# A minibinder at the strand edge of an EAL domain

A tryptophan set in a β-strand marks this site on an EAL domain-containing protein from Chengkuizengella. Beside it lie an accessible strand edge and a helix bearing both basic and hydrophobic side chains. The starting binder is a 63-residue miniprotein with three strands and a helix.

Target: MNELLCRPDNVSVAEYFNVSDTIELWHREEIIFKKATEYQSEIPINVNITISSLPFFMNMNYSWNGGLELVEWAQNSEYVQDIKEYIHQLKRRGFMVWIDDLVEDEWWRWKDIDVTGFKVKYQDIQNNKPFLNELKKCNKPIIVEQIEKLSEKETVQRFGIPLAQGFLFDSIYQ

Starting binder: GMMVSLQIYDVEVDGEEKTAIEFTVITEDGEVKVFEFPVIVPDEELGDTADRLLREVLDFVNQ

Structure prediction before any mutation:
Amino acid sequence: MNELLCRPDNVSVAEYFNVSDTIELWHREEIIFKKATEYQSEIPINVNITISSLPFFMNMNYSWNGGLELVEWAQNSEYVQDIKEYIHQLKRRGFMVWIDDLVEDEWWRWKDIDVTGFKVKYQDIQNNKPFLNELKKCNKPIIVEQIEKLSEKETVQRFGIPLAQGFLFDSIYQ
Amino acid sequence: GMMVSLQIYDVEVDGEEKTAIEFTVITEDGEVKVFEFPVIVPDEELGDTADRLLREVLDFVNQ
């Protein structure tokens, strides 16, 4: 009977709901992975994946031209133990692997992992020379998001990293 | 060349829950353009909807 009652007293309601949300999120993400696999775009497509979905994704045979953007770091306090190995396997499967919304507090986690590149917000690097110098030293492409002014675009161009410029106020419904 | 990032998330517009399909297009010269489409479709149609919208976005960008 003891094995059948192995629900520890320390499992909180919050932990239980996190598992449920993770599964719901995976199912919605999976719809897009299936479609990307079916259509095989000529243009590289990067698709977001929540880090908690990586174990599920590793069990699937999805494949497309492009890569994955790993998101939602704050939820991953449960640390995906094998994330370095997952990233290695994804790259062997032909995927690019991007770290989305990278901030300085998380740099220690990624600096020695062979990701394709990083996506950062302009506000998180504009006045942080130590962090910017670390990104330059990794010699990997950096996509800078949320550039809102021409002066910011010009400033970012002077950082000396491969740059993308943002027009985030140009939502198009036409 | 060009590269596209795709993101799907929930939004609420005027008290109605919708699914937002967002494309971030990184052009060959490094410009980033964002296109967001709030939709109401069943989950099983979401992939086809995203594919159609992506084709429209790419047609627009390549003009």
């Amino acid at each position: 009977m003891n094995e059948l009652l192995c629900r520890p007293d320390n499992v909180s309601v919050a932990e239980y709901f996190n598992v449920s949300d993770t599964i719901e999120l995976w199912h919605r993400e999976e719809i897009i992975f299936k479609k990307a696999t079916e259509y095989q775009s000529e243009i590289p497509i990067n698709v977001n994946i929540t880090i908690s979905s990586l174990p599920f994704f590793m069990n699937m045979n999805y494949s497309w031209n492009g890569g994955l953007e790993l998101v939602e770091w704050a939820q991953n306090s449960e640390y995906v133990q094998d994330i370095k190995e997952y990233i290695h396997q994804l790259k062997r499967r032909g995927f690019m692997v991007w770290i989305d919304d990278l901030v300085e507090d998380e740099w220690w986690r990624w600096k020695d992992i062979d990701v394709t590149g990083f996506k950062v917000k302009y506000q998180d690097i504009q006045n942080n020379k130590p962090f910017l110098n670390e990104l330059k030293k990794c010699n990997k492409p950096i996509i800078v998001e949320q550039i809102e002014k021409l002066s910011e675009k010009e400033t970012v161009q002077r950082f000396g990293i491969p740059l993308a410029q943002g027009f985030l106020f140009d939502s198009i419904y036409q | 060349g060009m590269m596209v990032s795709l993101q799907i998330y929930d939004v609420e517009v005027d008290g109605e829950e919708k699914t937002a399909i967002e494309f971030t297009v990184i052009t060959e010269d490094g410009e980033v353009k964002v296109f967001e489409f709030p939709v109401i479709v069943p989950d099983e149609e979401l992939g086809d909807t995203a594919d159609r919208l992506l084709r429209e976005v790419l047609d627009f960008v390549n003009q």

All structures and binding outcomes here are computed, and none has been measured. Each candidate alters the working design, the best binder so far, and is compared with it.

## 1. Positions 3, 38 and 51

The first candidate changes methionine 3 to lysine, proline 38 to alanine and aspartate 51 to glutamate. Met3 rests against the target's Pro44, Met96 and Trp98, Asp51 forms a salt bridge with its Lys35, and Pro38 has no steady partner.

Together the mutations compromise predicted affinity. No reliable pose emerges; a charge in the hydrophobic patch is a plausible cause, though not an isolated one.

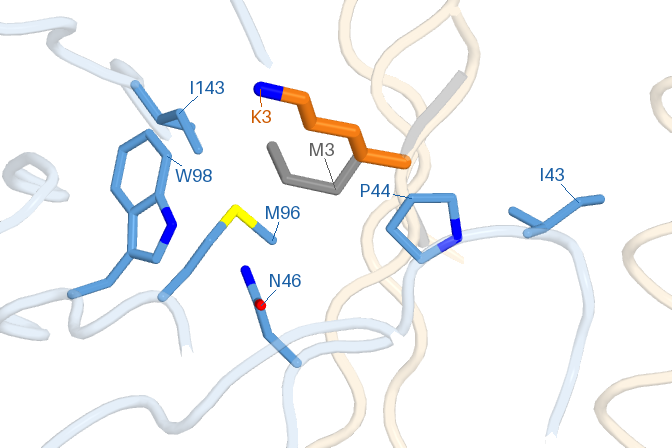
Methionine 3 (gray) to lysine (orange), with the target's Pro44, Met96 and Trp98 in blue. Here and below, any dashes link polar atoms that lie close in one sampled model; some don't hold up in repeat predictions, and the text doesn't count them.

## 2. Position 2

This candidate changes methionine 2 to histidine, at a loop position that leans on the target's Ile43.

Predicted binding is severely impaired. The binder cannot be placed with confidence, perhaps because polar histidine is a poor partner for isoleucine.

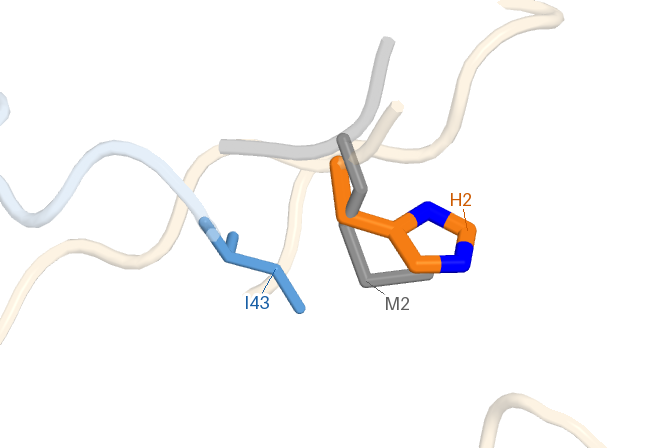
Methionine 2 to histidine, beside the target's Ile43.

## 3. Position 36

The change is glutamate 36 to arginine, in the third strand, where the glutamate makes no lasting target contact.

The model expects binding to fall. The pose becomes uncertain, and the contacts offer no explanation.

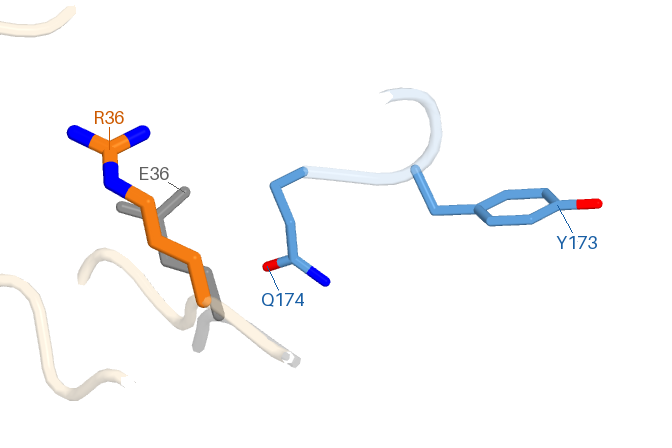
Glutamate 36 to arginine, with the target's Tyr173 and Gln174.

## 4. Position 3

Changing methionine 3 to histidine replaces the side chain lying on the target's Pro44, Met96 and Trp98.

Per the model, this probably impairs recognition severely. No dependable pose is found. As with lysine, the patch seems to prefer a nonpolar side chain, and here the change stands alone.

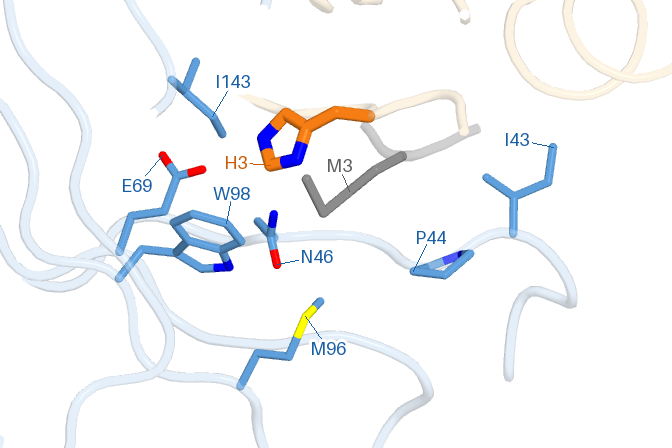
Methionine 3 to histidine, among the target's Pro44, Met96 and Trp98.

## 5. Position 22

The candidate changes glutamate 22 to lysine, a second-strand position without a steady target partner.

The predicted interaction is reinforced, and Lys22 enters the working design. It only grazes the target's Glu145, so the benefit may come from replacing a negative charge with a positive one near that acid.

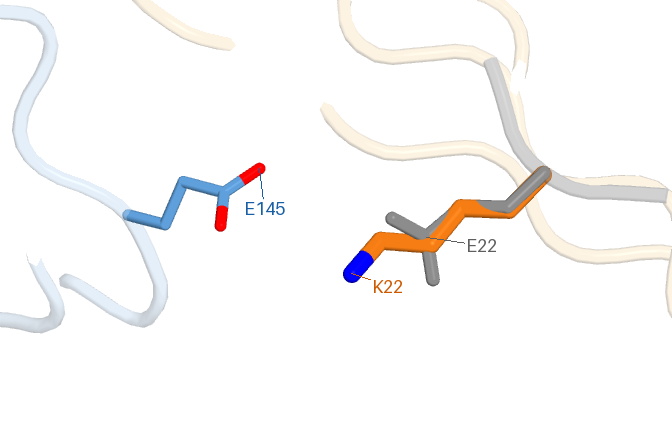
Glutamate 22 to lysine, near the target's Glu145.

## 6. Positions 7, 35 and 46

The changes are glutamine 7 to leucine, phenylalanine 35 to valine and leucine 46 to alanine. Gln7 lies against the target's Asn48 and hydrogen-bonds to its Asp100, Leu46 touches its Ile32, and Phe35 has no regular contact.

Binding is tentatively predicted to be much reduced, and the pose is unresolved. Leucine cannot make the side-chain hydrogen bond and alanine has little reach, so either could contribute.

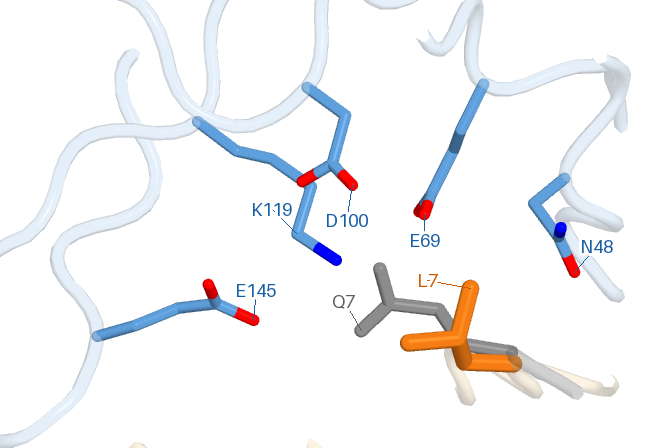
Glutamine 7 to leucine, near the target's Asn48 and Asp100.

## 7. Positions 35 and 44

This candidate pairs phenylalanine 35 to valine with glutamate 44 to methionine. Phe35 has no steady partner, and Glu44 brushes the target's Ile31.

The pair compromises predicted affinity. Val35 skims the target's Leu4 and Leu5, while Met44 finds no partner. The binder shifts, bringing Leu6 against the target's Ile32 and Ile8 against its Arg28 and Glu29, but separating Met2 from its Ile43. That loss may outweigh the gains.

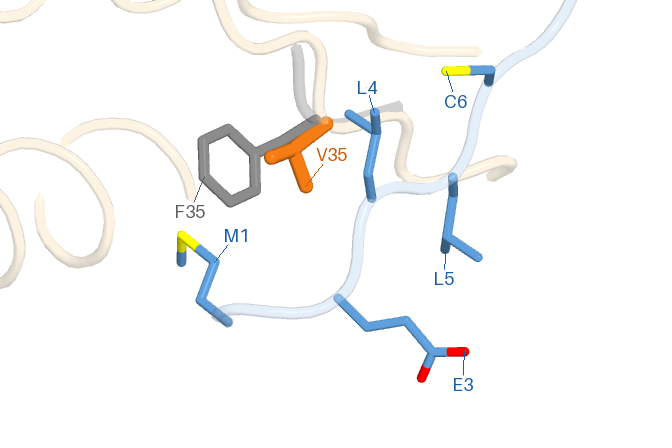
Phenylalanine 35 to valine, near the target's Leu4 and Leu5.

## 8. Positions 13 and 31

The changes are valine 13 to isoleucine and glutamate 31 to tyrosine. Val13 makes no steady contact, and Glu31 just reaches the target's Lys153.

Predicted binding is impaired. In a shifted pose, Tyr31 lies on the target's Asp170 and Ile13 remains unengaged. Removing an acid near Lys153 may be the cost.

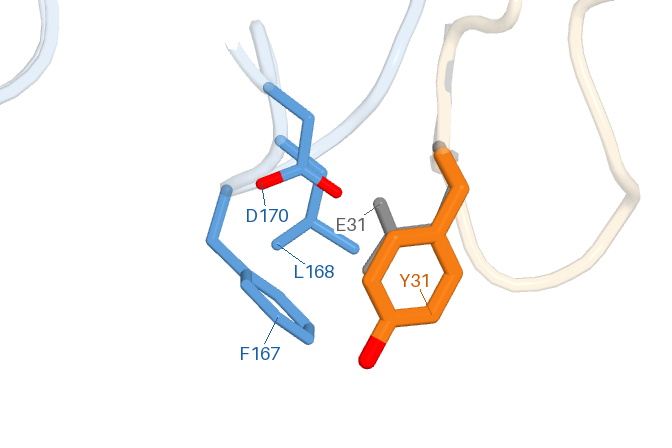
Glutamate 31 to tyrosine, near the target's Phe167, Leu168 and Asp170.

## 9. Positions 12 and 51

This candidate changes glutamate 12 to threonine and aspartate 51 to glutamate. Glu12 sits near a like charge, the target's Glu15, and Asp51 touches its Lys35.

The model expects binding to rise sharply, and both changes are carried forward. The pose shifts, with Thr12 making no steady contact and Glu51 bridging to the target's Lys35 while lying against its Tyr39. Relieved repulsion and longer reach may both help.

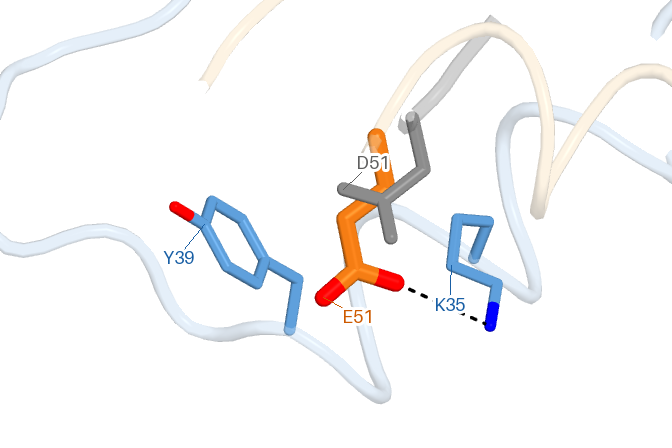
Aspartate 51 to glutamate, with the target's Lys35 and Tyr39.

## 10. Position 51

The change is glutamate 51 to tryptophan, replacing the helix residue that engages the target's Lys35 and Tyr39.

Per the model, recognition probably stays about the same, so Glu51 remains. The indole spreads over the target's Ile32, Lys35, Ala36 and Tyr39. As the binder moves, Met3 and Val4 gain the target's Phe169 and Ile45, while Leu46 and Arg55 leave its Arg28 and Tyr39. Added packing appears to offset the lost salt bridge.

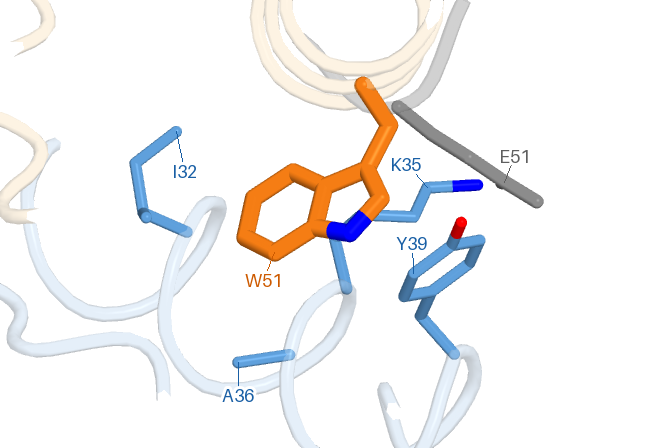
Glutamate 51 to tryptophan, with the target's Ile32, Lys35, Ala36 and Tyr39.

## 11. Positions 18, 31 and 35

The changes are lysine 18 to arginine, glutamate 31 to leucine and phenylalanine 35 to methionine. Only Glu31 has a steady partner, a salt bridge with the target's Lys153.

The modelled interaction is undermined. Leu31 merely grazes the target's Leu168, and the other new residues stay unengaged. The binder's Asp43 gains the target's Ile31, while Leu46 leaves its Arg28. As with tyrosine, losing the acid at position 31 is a likely factor.

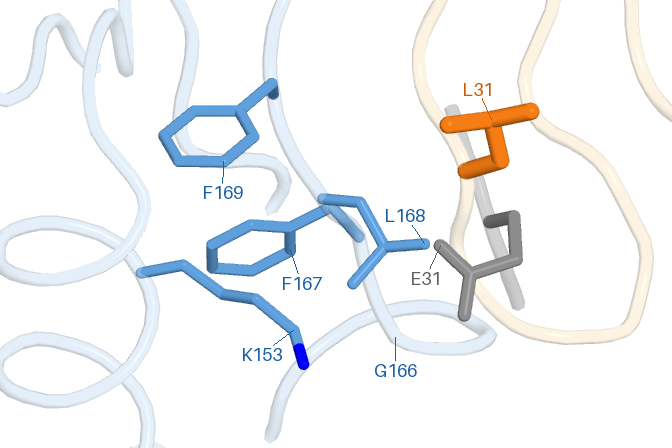
Glutamate 31 to leucine, near the target's Lys153 and Leu168.

## 12. Positions 14 and 54

This candidate changes aspartate 14 to glutamate and leucine 54 to arginine. Asp14 is an unengaged loop residue, whereas Leu54 rests on the target's Ile45.

The tentative prediction is much weaker binding. No credible pose results, possibly because arginine brings charge into a hydrophobic contact.

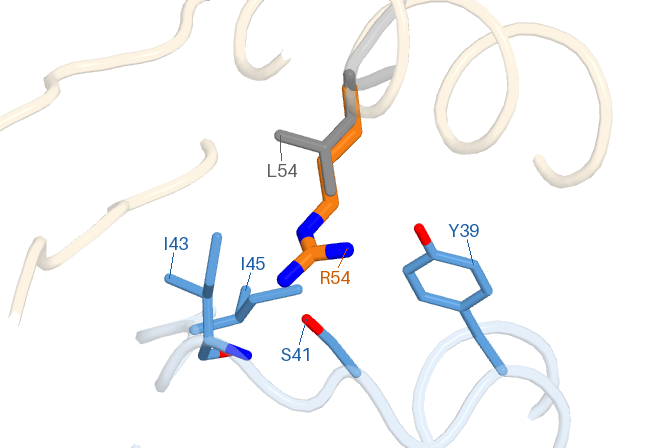
Leucine 54 to arginine, near the target's Tyr39, Ile43 and Ile45.

## 13. Positions 2 and 10

The changes are methionine 2 to phenylalanine and aspartate 10 to glycine. Met2 touches the target's Ile43, and Asp10 forms a salt bridge with its Arg28.

The mutations greatly compromise predicted affinity. Phe2 still meets Ile43, but Gly10 only brushes the target's Tyr16. In the shifted pose, Tyr9 gains the target's Val13, while Thr19 and Leu46 both lose Arg28. Disengagement from that arginine is the likelier cause.

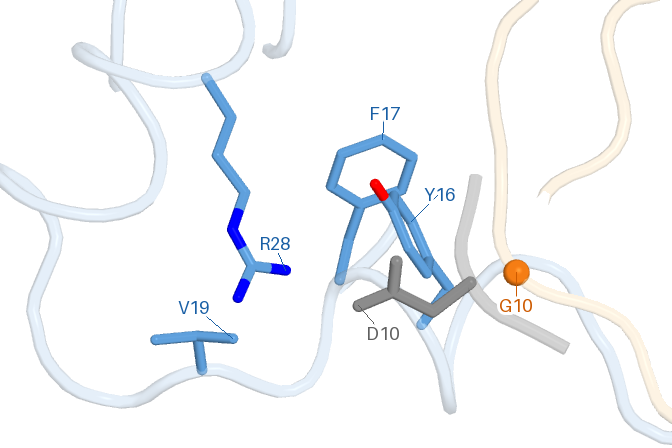
Aspartate 10 to glycine, near the target's Tyr16 and Arg28.

## 14. Positions 10 and 51

This candidate changes aspartate 10 to glutamate and glutamate 51 to aspartate. The old residues form salt bridges with the target's Arg28 and Lys35, respectively, and Glu51 also touches its Tyr39.

Predicted binding is strongly impaired. Glu10 keeps its bridge, but Asp51 loses Lys35 and scarcely reaches Tyr39. The pose shifts, and Leu46 leaves Arg28. Short reach at position 51 would fit candidate 9, although Glu10 may share the cost.

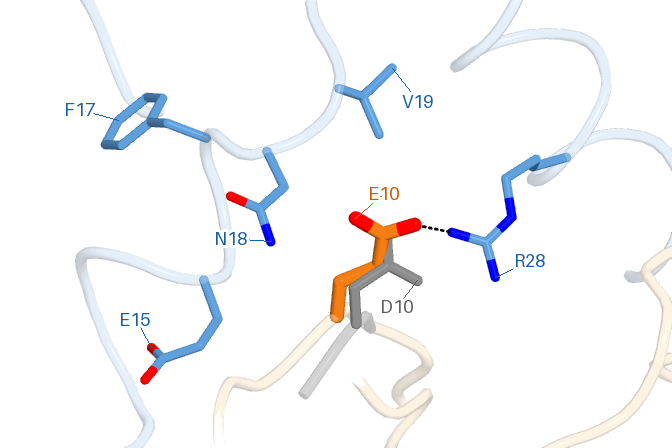
Aspartate 10 to glutamate, beside the target's Arg28.

## 15. Positions 13, 32 and 51

The changes are valine 13 to isoleucine, valine 32 to leucine and glutamate 51 to phenylalanine. Val13 is unengaged, Val32 skims the target's Gln165 and Leu168, and Glu51 holds its Lys35 and Tyr39.

The model expects binding to rise, and all three join the working design. Leu32 settles on the target's Ile143 and Phe51 covers its Lys35, Ala36 and Tyr39, while Ile13 stays free. The pose shifts, costing Leu6 its backbone bond to the target's Asn48, and Thr19 and Leu46 their contacts with Arg28. The new hydrophobic packing presumably more than compensates.

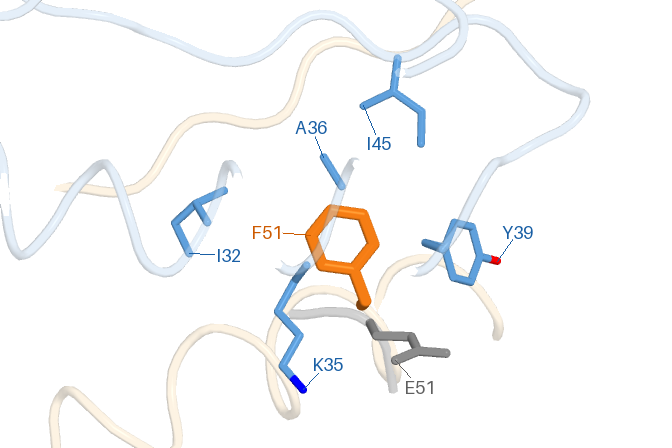
Glutamate 51 to phenylalanine, with the target's Lys35, Ala36 and Tyr39.

## 16. Positions 6, 28 and 30

The changes are leucine 6 to asparagine, glutamate 28 to leucine and glycine 30 to leucine. Leu6 and Glu28 make backbone hydrogen bonds with the target's Asn46 and Gly166, respectively. Glu28 also lies near its like-charged Asp170, and Gly30 grazes its Ala164, Gln165 and Gly166.

Per the model, recognition is probably severely impaired. The binder has no trustworthy placement. Crowding at position 30 or lost hydrophobicity at position 6 could be responsible.

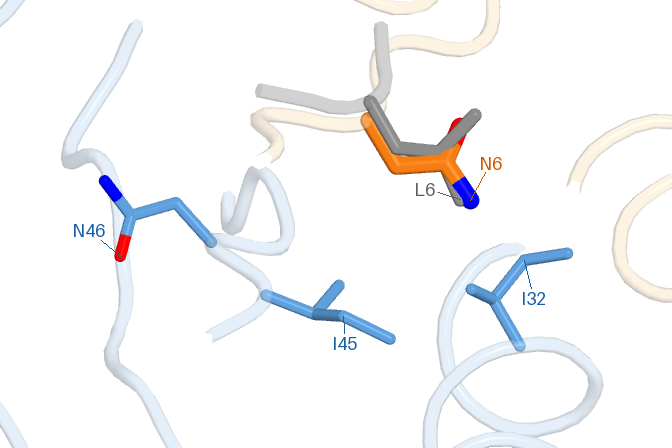
Leucine 6 to asparagine, near the target's Ile32, Ile45 and Asn46.

## What the target wants

The best design is candidate 15, carrying Thr12, Ile13, Lys22, Leu32 and Phe51. Its interface is confidently modelled, and it is predicted to bind far better than the start.

Final binder: GMMVSLQIYDVTIDGEEKTAIKFTVITEDGELKVFEFPVIVPDEELGDTAFRLLREVLDFVNQ

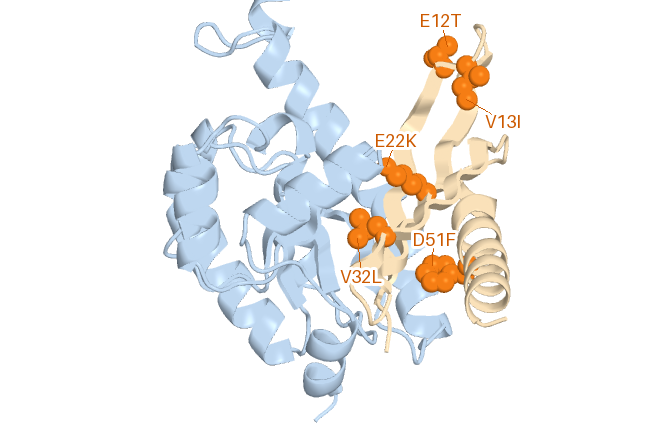
The final complex, with the target pale blue, the binder pale orange and the changed side chains as orange spheres.

The predictions favor a first strand whose Val4 and Leu6 pair with the target's backbone at Pro44 and Asn46. Nonpolar side chains carry much of the rest: the binder's Met2 and Leu58 on Ile43, Met3 on the Trp98 patch, Leu54 on Tyr39 and Ile45, and Ile26 and Leu32 on Ile143. Position 51 seems to need reach toward the target's Lys35 and Tyr39, which glutamate or an aromatic ring can supply.

Around these contacts, the favored design sets Asp10 and Asp43 against the target's Arg28, Asp48 against Lys35 and Glu31 against Lys153, and prefers lysine to glutamate at position 22. The clearest changes to avoid are histidine at position 2 or 3 and arginine at 36. Combined changes also suggest avoiding charge at 3 or 54, loss of the acids at 10 and 31, and bulk at 30.